The target is an HPt domain-containing protein from unclassified Candidatus Dadabacteria.

Target sequence: MPEKRYTKEVVYVDPDFMDLIPFFLESRHNDILNIRECIKRVDLKEAQRLGHGMKGAGGGYGFQEISRIGKGIEEAAKAGNTALIEEALGMLDEYLSVVEVVPGKSEMLD

Starting minibinder sequence: MEREREREERERKILRKMLRTIARLLYRVLEEVEDERDEEEAEELFDGIEDFAEEFLENFERFIEEERRRQ

Structure prediction before any mutation:
């Protein structure tokens, strides 16, 4: 049986961004649905665009793993490799199911 | 018991933090520009800042709409 790729992921985000996190995470769930539709209709330019946006938004909000997954989707779409896109979507779905978002500790002061 | 003044102050605090985050990211772009061999990476960092700002502002607008719908 396949094992989970993620067990427990804690992400510290700036307390001032906490009110926006639900909207950020909702967009990631929509990305999964939208990119799967892109694969179904073979619109890999749109899949590439969505992956690119995920990479940037993930980086800015402090979700390095989401940024990494977005980059992977962007590159796979550019290469026409839908199998890798599907794998990345599975990683994203699993990550979102286990991620715990916590207001950042004293990194701003340290 | 929320007042318009308190809501505006929270919104300003969120925007100020976004601006500081963008400034920090731009300083990293300047660090990459020091090395000409990292020109492509600097462009990617810059594009990433634009993507972050776009989504942040969209999410911020949705947050404001949700808050004001309570009146």
């Amino acid at each position: 049986m396949p094992e989970k790729r993620y067990t427990k992921e804690v992400v510290y985000v700036d307390p001032d961004f906490m009110d926006l996190i639900p909207f950020f995470l909702e967009s990631r769930h929509n990305d999964i649905l939208n990119i799967r539709e892109c694969i179904k209709r073979v619109d890999l330019k749109e899949a590439q665009r969505l992956g690119h946006g995920m990479k940037g938004a993930g980086g800015g909000y402090g979700f390095q793993e989401i940024s990494r997954i977005g980059k992977g989707i962007e590159e796979a779409a550019k290469a026409g490799n839908t199998a890798l896109i599907e794998e990345a979507l599975g990683m994203l779905d699993e990550y979102l199911s286990v991620v715990e978002v916590v207001p950042g500790k004293s990194e701003m002061l340290d | 018991m929320e007042r318009e003044r308190e809501r505006e102050e929270r919104e300003r605090k969120i925007l100020r933090k976004m601006l500081r985050t963008i400034a920090r990211l731009l300083y990293r772009v300047l660090e990459e520009v020091e090395d000409e061999r990292d020109e492509e990476e600097a462009e990617e960092l810059f594009d990433g800042i634009e993507d972050f700002a776009e989504e942040f502002l969209e999410n911020f607008e949705r947050f404001i709409e949700e808050e004001r719908r309570r009146q």

All structures and outcomes described here were computed, and none was measured in an experiment.

## Candidate 1: F60A and E66G

The starting design served as the first reference. In its second helix, F60 grazed target L20 and E66 rested against target F23. With F60A and E66G, predicted binding dropped. A60 still grazed L20, but G66 made no lasting contact. Lost packing or a helix loosened by glycine could have been responsible, though the swaps were not separated.

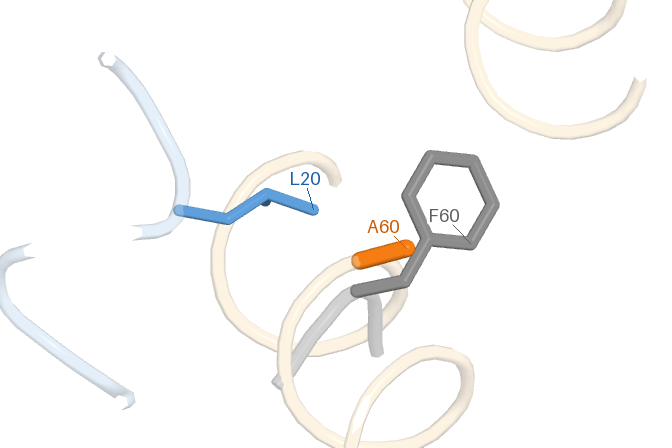
F60A beside target L20, with the old side chain in gray, the new one in orange and the target in blue. Here and below, any dashes link polar atoms that lie close in one sampled model; the description keeps to bonds found in a majority of the models.

## Candidate 2: T21W and D51T

Binder T21, in the first helix, brushed target F17 and G60, while binder D51, in the second, hydrogen-bonded to target H52 and lay against G53. Modelled binding for T21W with D51T was weaker than for the reference. W21 reached target F17, Y61 and the G60 backbone, and T51 met A57 instead of H52. The binder shifted, breaking its K13 salt bridge to target D16, possibly to accommodate the bulky tryptophan.

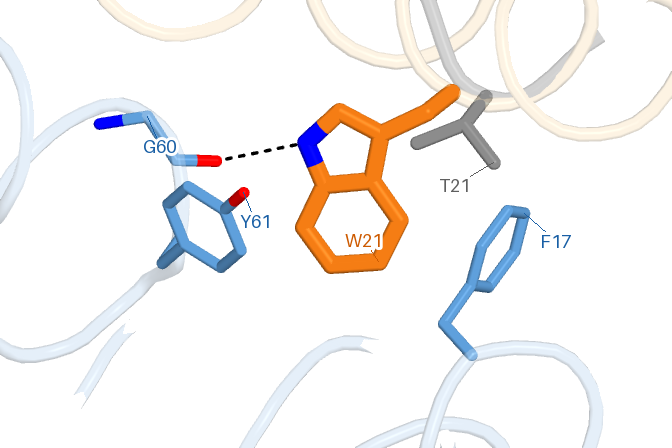
T21W with target F17, G60 and Y61, the old binder superimposed on the new pose.

## Candidate 3: E55Y and F56E

In the binder's second helix, E55 formed a salt bridge with target R28, and F56 nestled among target F17, L20 and Y61. The E55Y and F56E candidate showed far poorer predicted binding and could not be placed reliably on the target. A charge facing that hydrophobic patch was probably costly, as was perhaps the loss of the salt bridge.

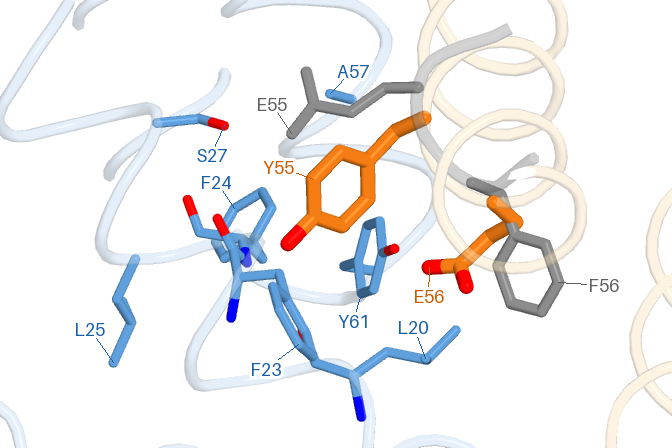
E55Y and F56E superimposed on the earlier pose, near target L20, F23, A57 and Y61.

## Candidate 4: K13S

K13S replaced a first-helix lysine that lay against target D16 and formed a salt bridge with it. Predicted affinity stayed about the same, and the swap was not kept. Serine hydrogen-bonded to D16, suggesting that a neutral polar contact could stand in for the charge pair.

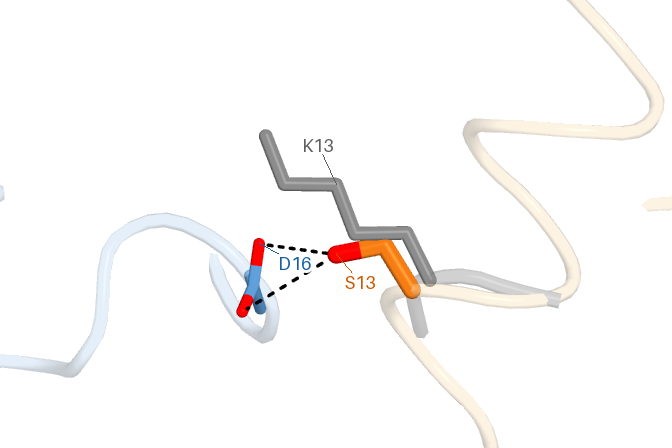
K13S beside target D16.

## Candidate 5: I14R and K17R

Binder I14 skimmed target D16, D19 and L20, while binder K17 touched D14, D16 and F17, pairing its charge with D14. With I14R and K17R, the candidate was the weaker binder in the prediction. R14 formed a salt bridge with target D19, and R17 with D14 and D16. However, binder K13 lost target D16 and binder F56 lost target Y61, so the new pairings may have displaced more useful contacts.

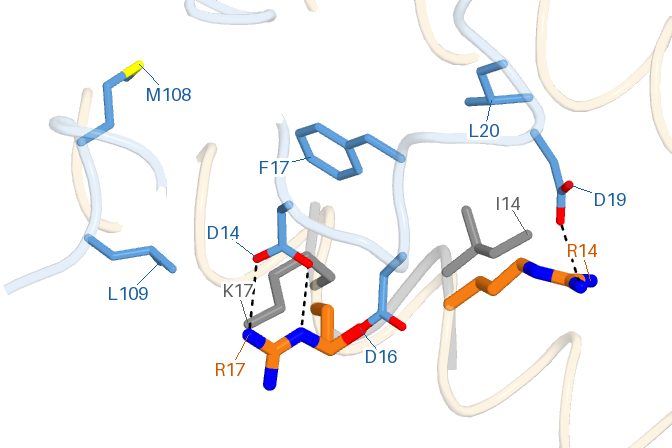
I14R and K17R near target D14, D16, F17 and D19.

## Candidate 6: F56M and E66Y

F56M changed the ring facing target F17, L20 and Y61, and E66Y changed the glutamate beside target F23. According to the prediction, this candidate bound about as well as the reference, which stayed in place. M56 retained F17 and Y61, Y66 retained F23, and binder I14, M18 and T21 gained packing. A flexible hydrophobic side chain therefore seemed acceptable at 56, at least alongside Y66.

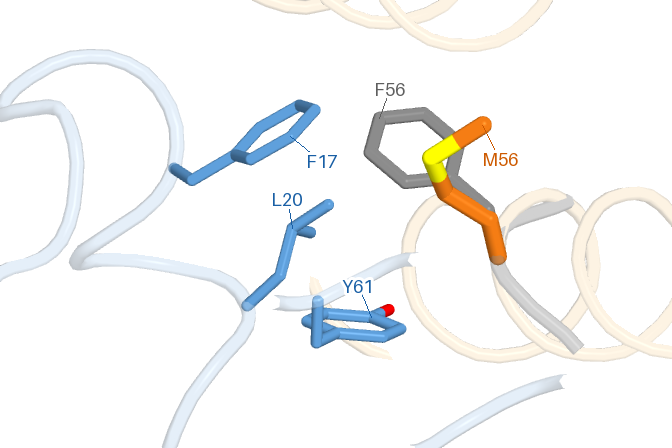
F56M among target F17, L20 and Y61.

## Candidate 7: E55R and F56Q

E55R reversed the charge paired with target R28, and F56Q put an amide where the ring had met target F17, L20 and Y61. Computed binding fell sharply, and no dependable bound arrangement emerged. Repulsion from R28 and poorer cover for the hydrophobic patch were both plausible causes.

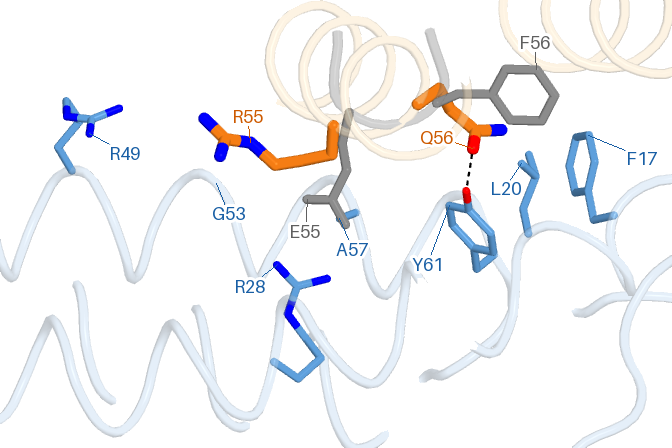
E55R and F56Q with target F17, L20, R28 and Y61.

## Candidate 8: R62K and E66K

Late in the second helix, binder R62 and E66 both leaned on target F23, and R62 formed a salt bridge with target E26. Predicted binding strength for R62K with E66K seemed level with the reference, and neither swap was adopted. K62 kept F23 but lost the salt bridge, while K66 only grazed F23. The E26 pairing appeared dispensable in this combination.

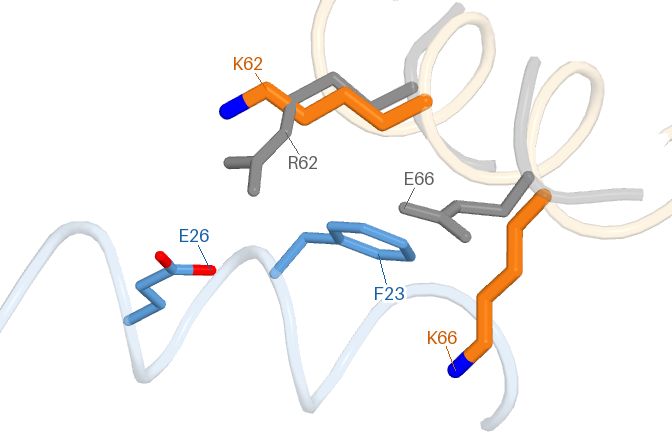
R62K and E66K beside target F23 and E26.

## Candidate 9: D51L and E55R

Binder D51 had a hydrogen bond to target H52 and touched G53, while binder E55 paired with target R28. The D51L and E55R candidate showed poorer modelled binding. L51 touched H52 and G53 without the hydrogen bond, and R55 met target A57 but sat near the positive R28. Packing apparently did not make up for the lost polar pairings and added repulsion.

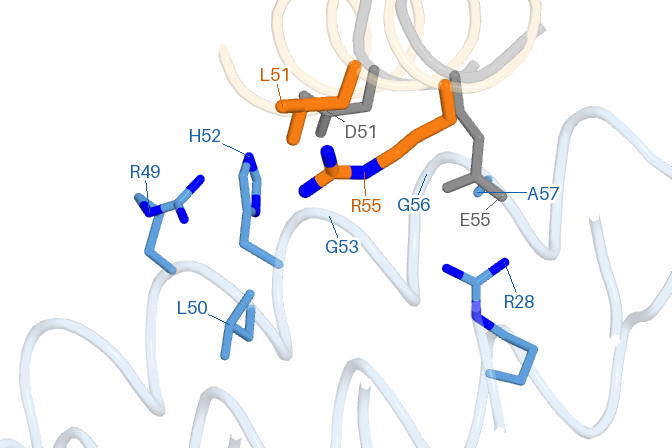
D51L and E55R near target R28, H52, G53 and A57.

## Candidate 10: K17L and F63L

Binder K17 contacted target D14, D16 and F17, and binder F63 covered target D19, L20 and F23. With K17L and F63L, predicted affinity hardly moved, so the reference stood. L17 kept D14 and F17 without a salt bridge, and L63 kept the ring's partners. Binder E44 gained a salt bridge to target K55, while binder E67 approached the like-charged target D19. Gains and losses may have cancelled.

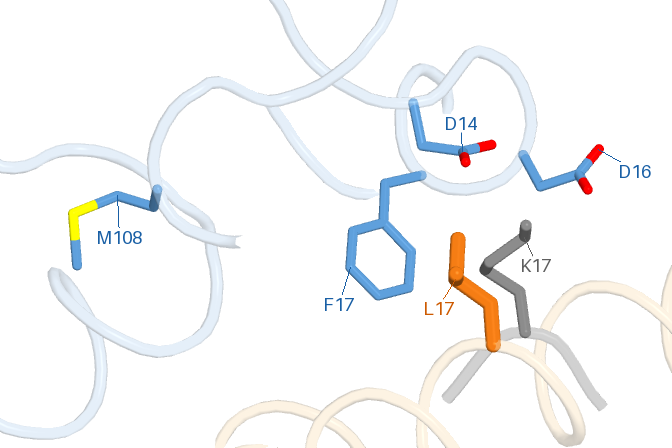
K17L with target D14, D16, F17 and M108.

## Candidate 11: R62H

R62H replaced the arginine that lay along target F23 and paired with E26. The candidate was predicted to be the weaker binder. H62 retained F23 but lost the salt bridge. Lysine had lost it too without an overall penalty, so a long, positive side chain may have mattered more than the bridge itself, although E66K complicated that comparison.

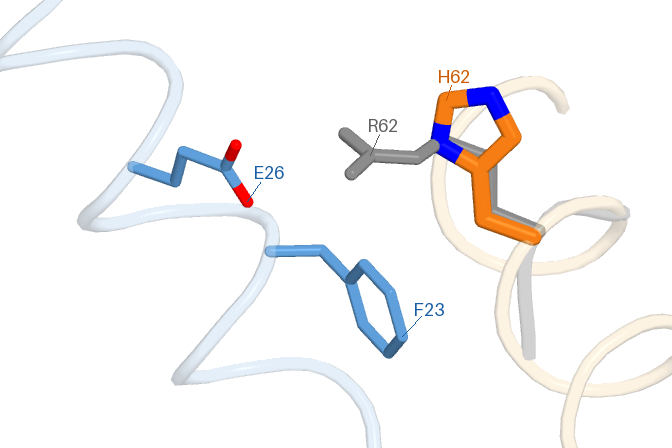
R62H beside target F23 and E26.

## Candidate 12: F52K and F56A

Binder F52 sat against target G60 and Y61, a helical turn from binder F56 and its partners F17, L20 and Y61. According to the prediction, F52K with F56A bound far worse than the reference. No trustworthy placement was found. Trading these rings for a charge and a methyl group probably dismantled the hydrophobic center of the interface.

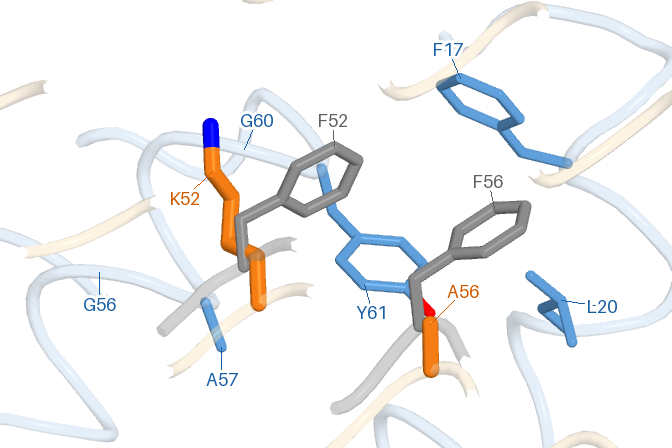
F52K and F56A near target F17, L20, G60 and Y61.

## Candidate 13: K13R and T21V

In the first helix, binder K13 paired with target D16, and binder T21 lightly touched target F17 and G60. With K13R and T21V, modelled binding rose, and this candidate became the reference. R13 preserved the salt bridge, while V21 settled against target F17, G60, M108 and L109. Valine has a methyl in place of threonine's hydroxyl, which likely suited these nonpolar neighbors without tryptophan's bulk. Neither swap was tested alone.

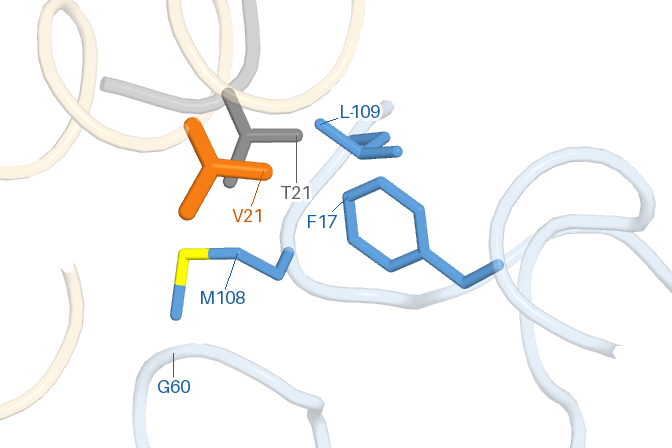
T21V among target F17, G60, M108 and L109.

## Candidate 14: F63N

F63N put a small amide in place of the ring covering target D19, L20 and F23. Predicted binding strength was higher than for the reference, and the swap was carried forward. N63 touched L20 and F23 but not D19. The first helix adjusted too: binder I14 gained target F17 as V21 lost it, binder K17 reached target L109, and binder R24 moved from L109 to M108. Removing the ring may have let the whole binder seat better.

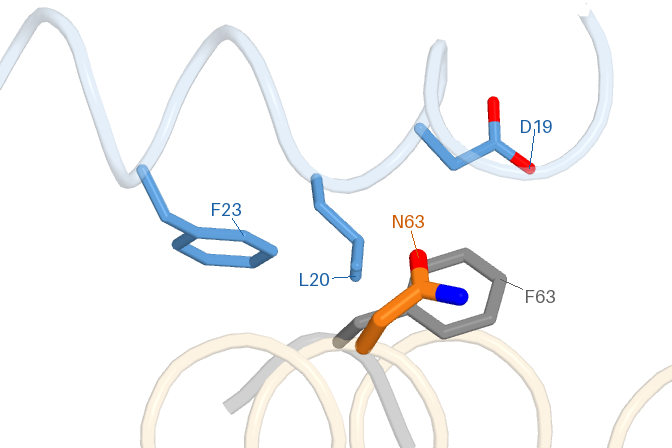
F63N beside target D19, L20 and F23.

## Candidate 15: E44D and N59D

In the second helix, binder E44 lay near the like-charged target E74, while binder N59 touched target L20 and F23 and hydrogen-bonded to Y61. The E44D and N59D candidate showed better computed binding and became the reference. D44 remained near E74 but gained a hydrogen bond to target H52 and a salt bridge to K55. D59 kept F23 and Y61, and binder R24 paired with target D110. The shorter acid at 44 may have fitted better, or the carboxylate at 59 may have accepted a stronger hydrogen bond.

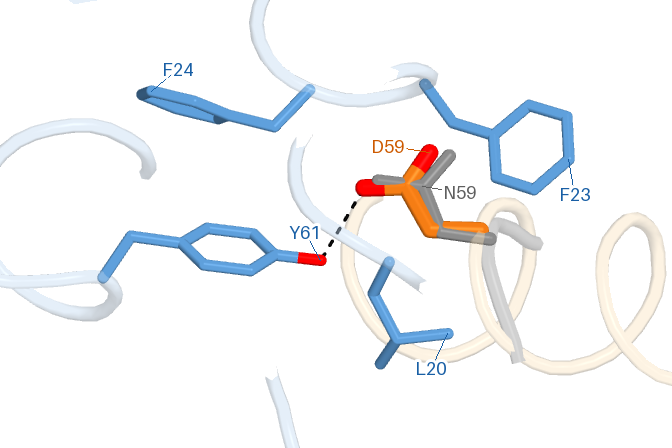
N59D with target L20, F23, F24 and Y61.

## Candidate 16: N63F

N63F restored phenylalanine where the reference's asparagine now touched only target L20. Predicted affinity went down. The ring regained target D19 and F23, but binder R20 lost its hydrogen bond to the target L109 backbone, and binder V21 and R24 lost target G60 and M108, respectively. Aromatic bulk here seemed to come at the first helix's expense.

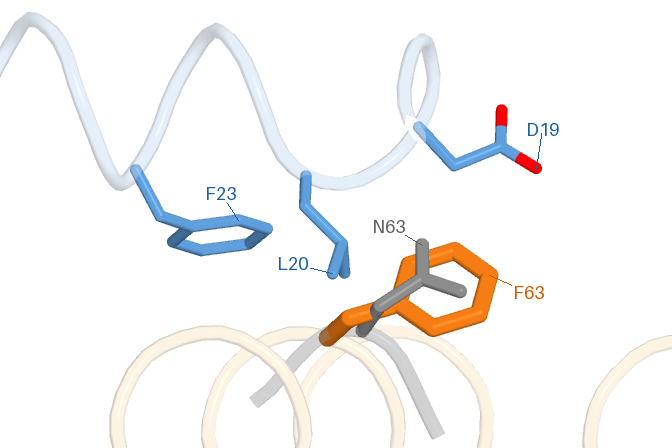
N63F beside target D19, L20 and F23.

## Candidate 17: G48D

G48D added an acid at a second-helix glycine that scarcely reached target H52 and G56. The candidate was modelled as the weaker binder. D48 formed a salt bridge with target K55 and pressed against G56, yet binder K17 and R20 lost their hold on target L109. A side chain in this close approach may have nudged the binder out of position.

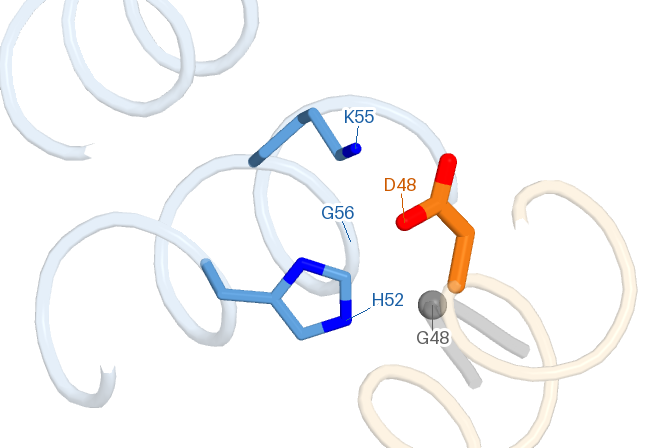
G48D near target H52, K55 and G56.

## Candidate 18: N63L

N63L exchanged the asparagine against target L20 for a nonpolar residue of similar size. According to the prediction, the candidate bound much like the reference, so asparagine stayed. L63 touched target D19 and L20, suggesting that polarity was not essential here. Leucine had also matched phenylalanine earlier, but alongside K17L and in a different background.

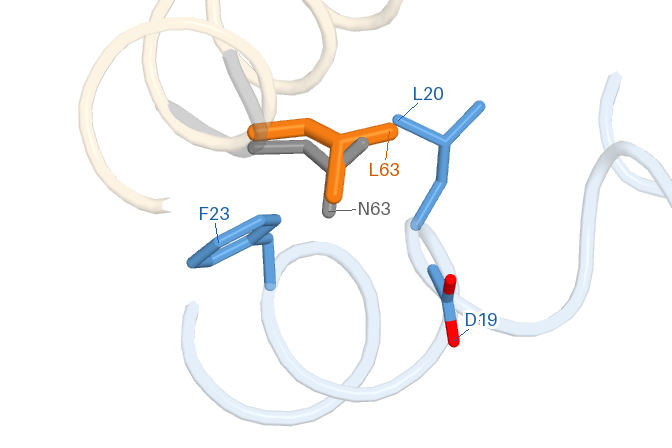
N63L beside target D19, L20 and F23.

## The resulting design

Candidate 15 was the best overall, carrying K13R, T21V, E44D, N59D and F63N. Its predicted binding was far better than the starting design's, and its interface was modelled with confidence.

Final sequence: MEREREREERERRILRKMLRVIARLLYRVLEEVEDERDEEEAEDLFDGIEDFAEEFLEDFERNIEEERRRQ

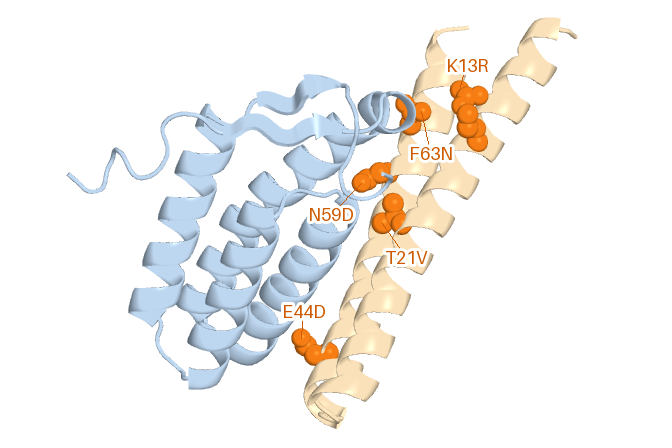
The final complex, with the target in pale blue, the binder in pale orange and side chains that differ from the start as orange spheres.

## What this target wants

The predictions favored a hydrophobic center, with binder F52 against target A57, G60 and Y61, and binder F56 against target F17, L20 and Y61. Methionine was tolerated at 56. Every large loss involved a charged, polar or tiny residue there, always with another swap.

On the first helix, they favored a compact nonpolar residue at 21, facing target G60, M108 and L109. Around it, positive side chains matched target acids: binder R10 with D19, R13 with D16, K17 with D14 and D16, and R24 with D110. Binder R20 and R24 also hydrogen-bonded to the backbone of the target's tail.

On the second helix, the favored design had acids at 44, 51, 55 and 59, facing target K55, G53, R28 and Y61, respectively. It kept glycine at 48 and a long positive residue at 62, with asparagine or leucine preferred over phenylalanine at 63 in the final background.

The predictions argued against aspartate at binder position 48 and histidine at 62, and, from paired swaps only, against tryptophan at 21 and arginine at 55. New local contacts often came with losses elsewhere, so each swap was best judged by how both helices sat on the target.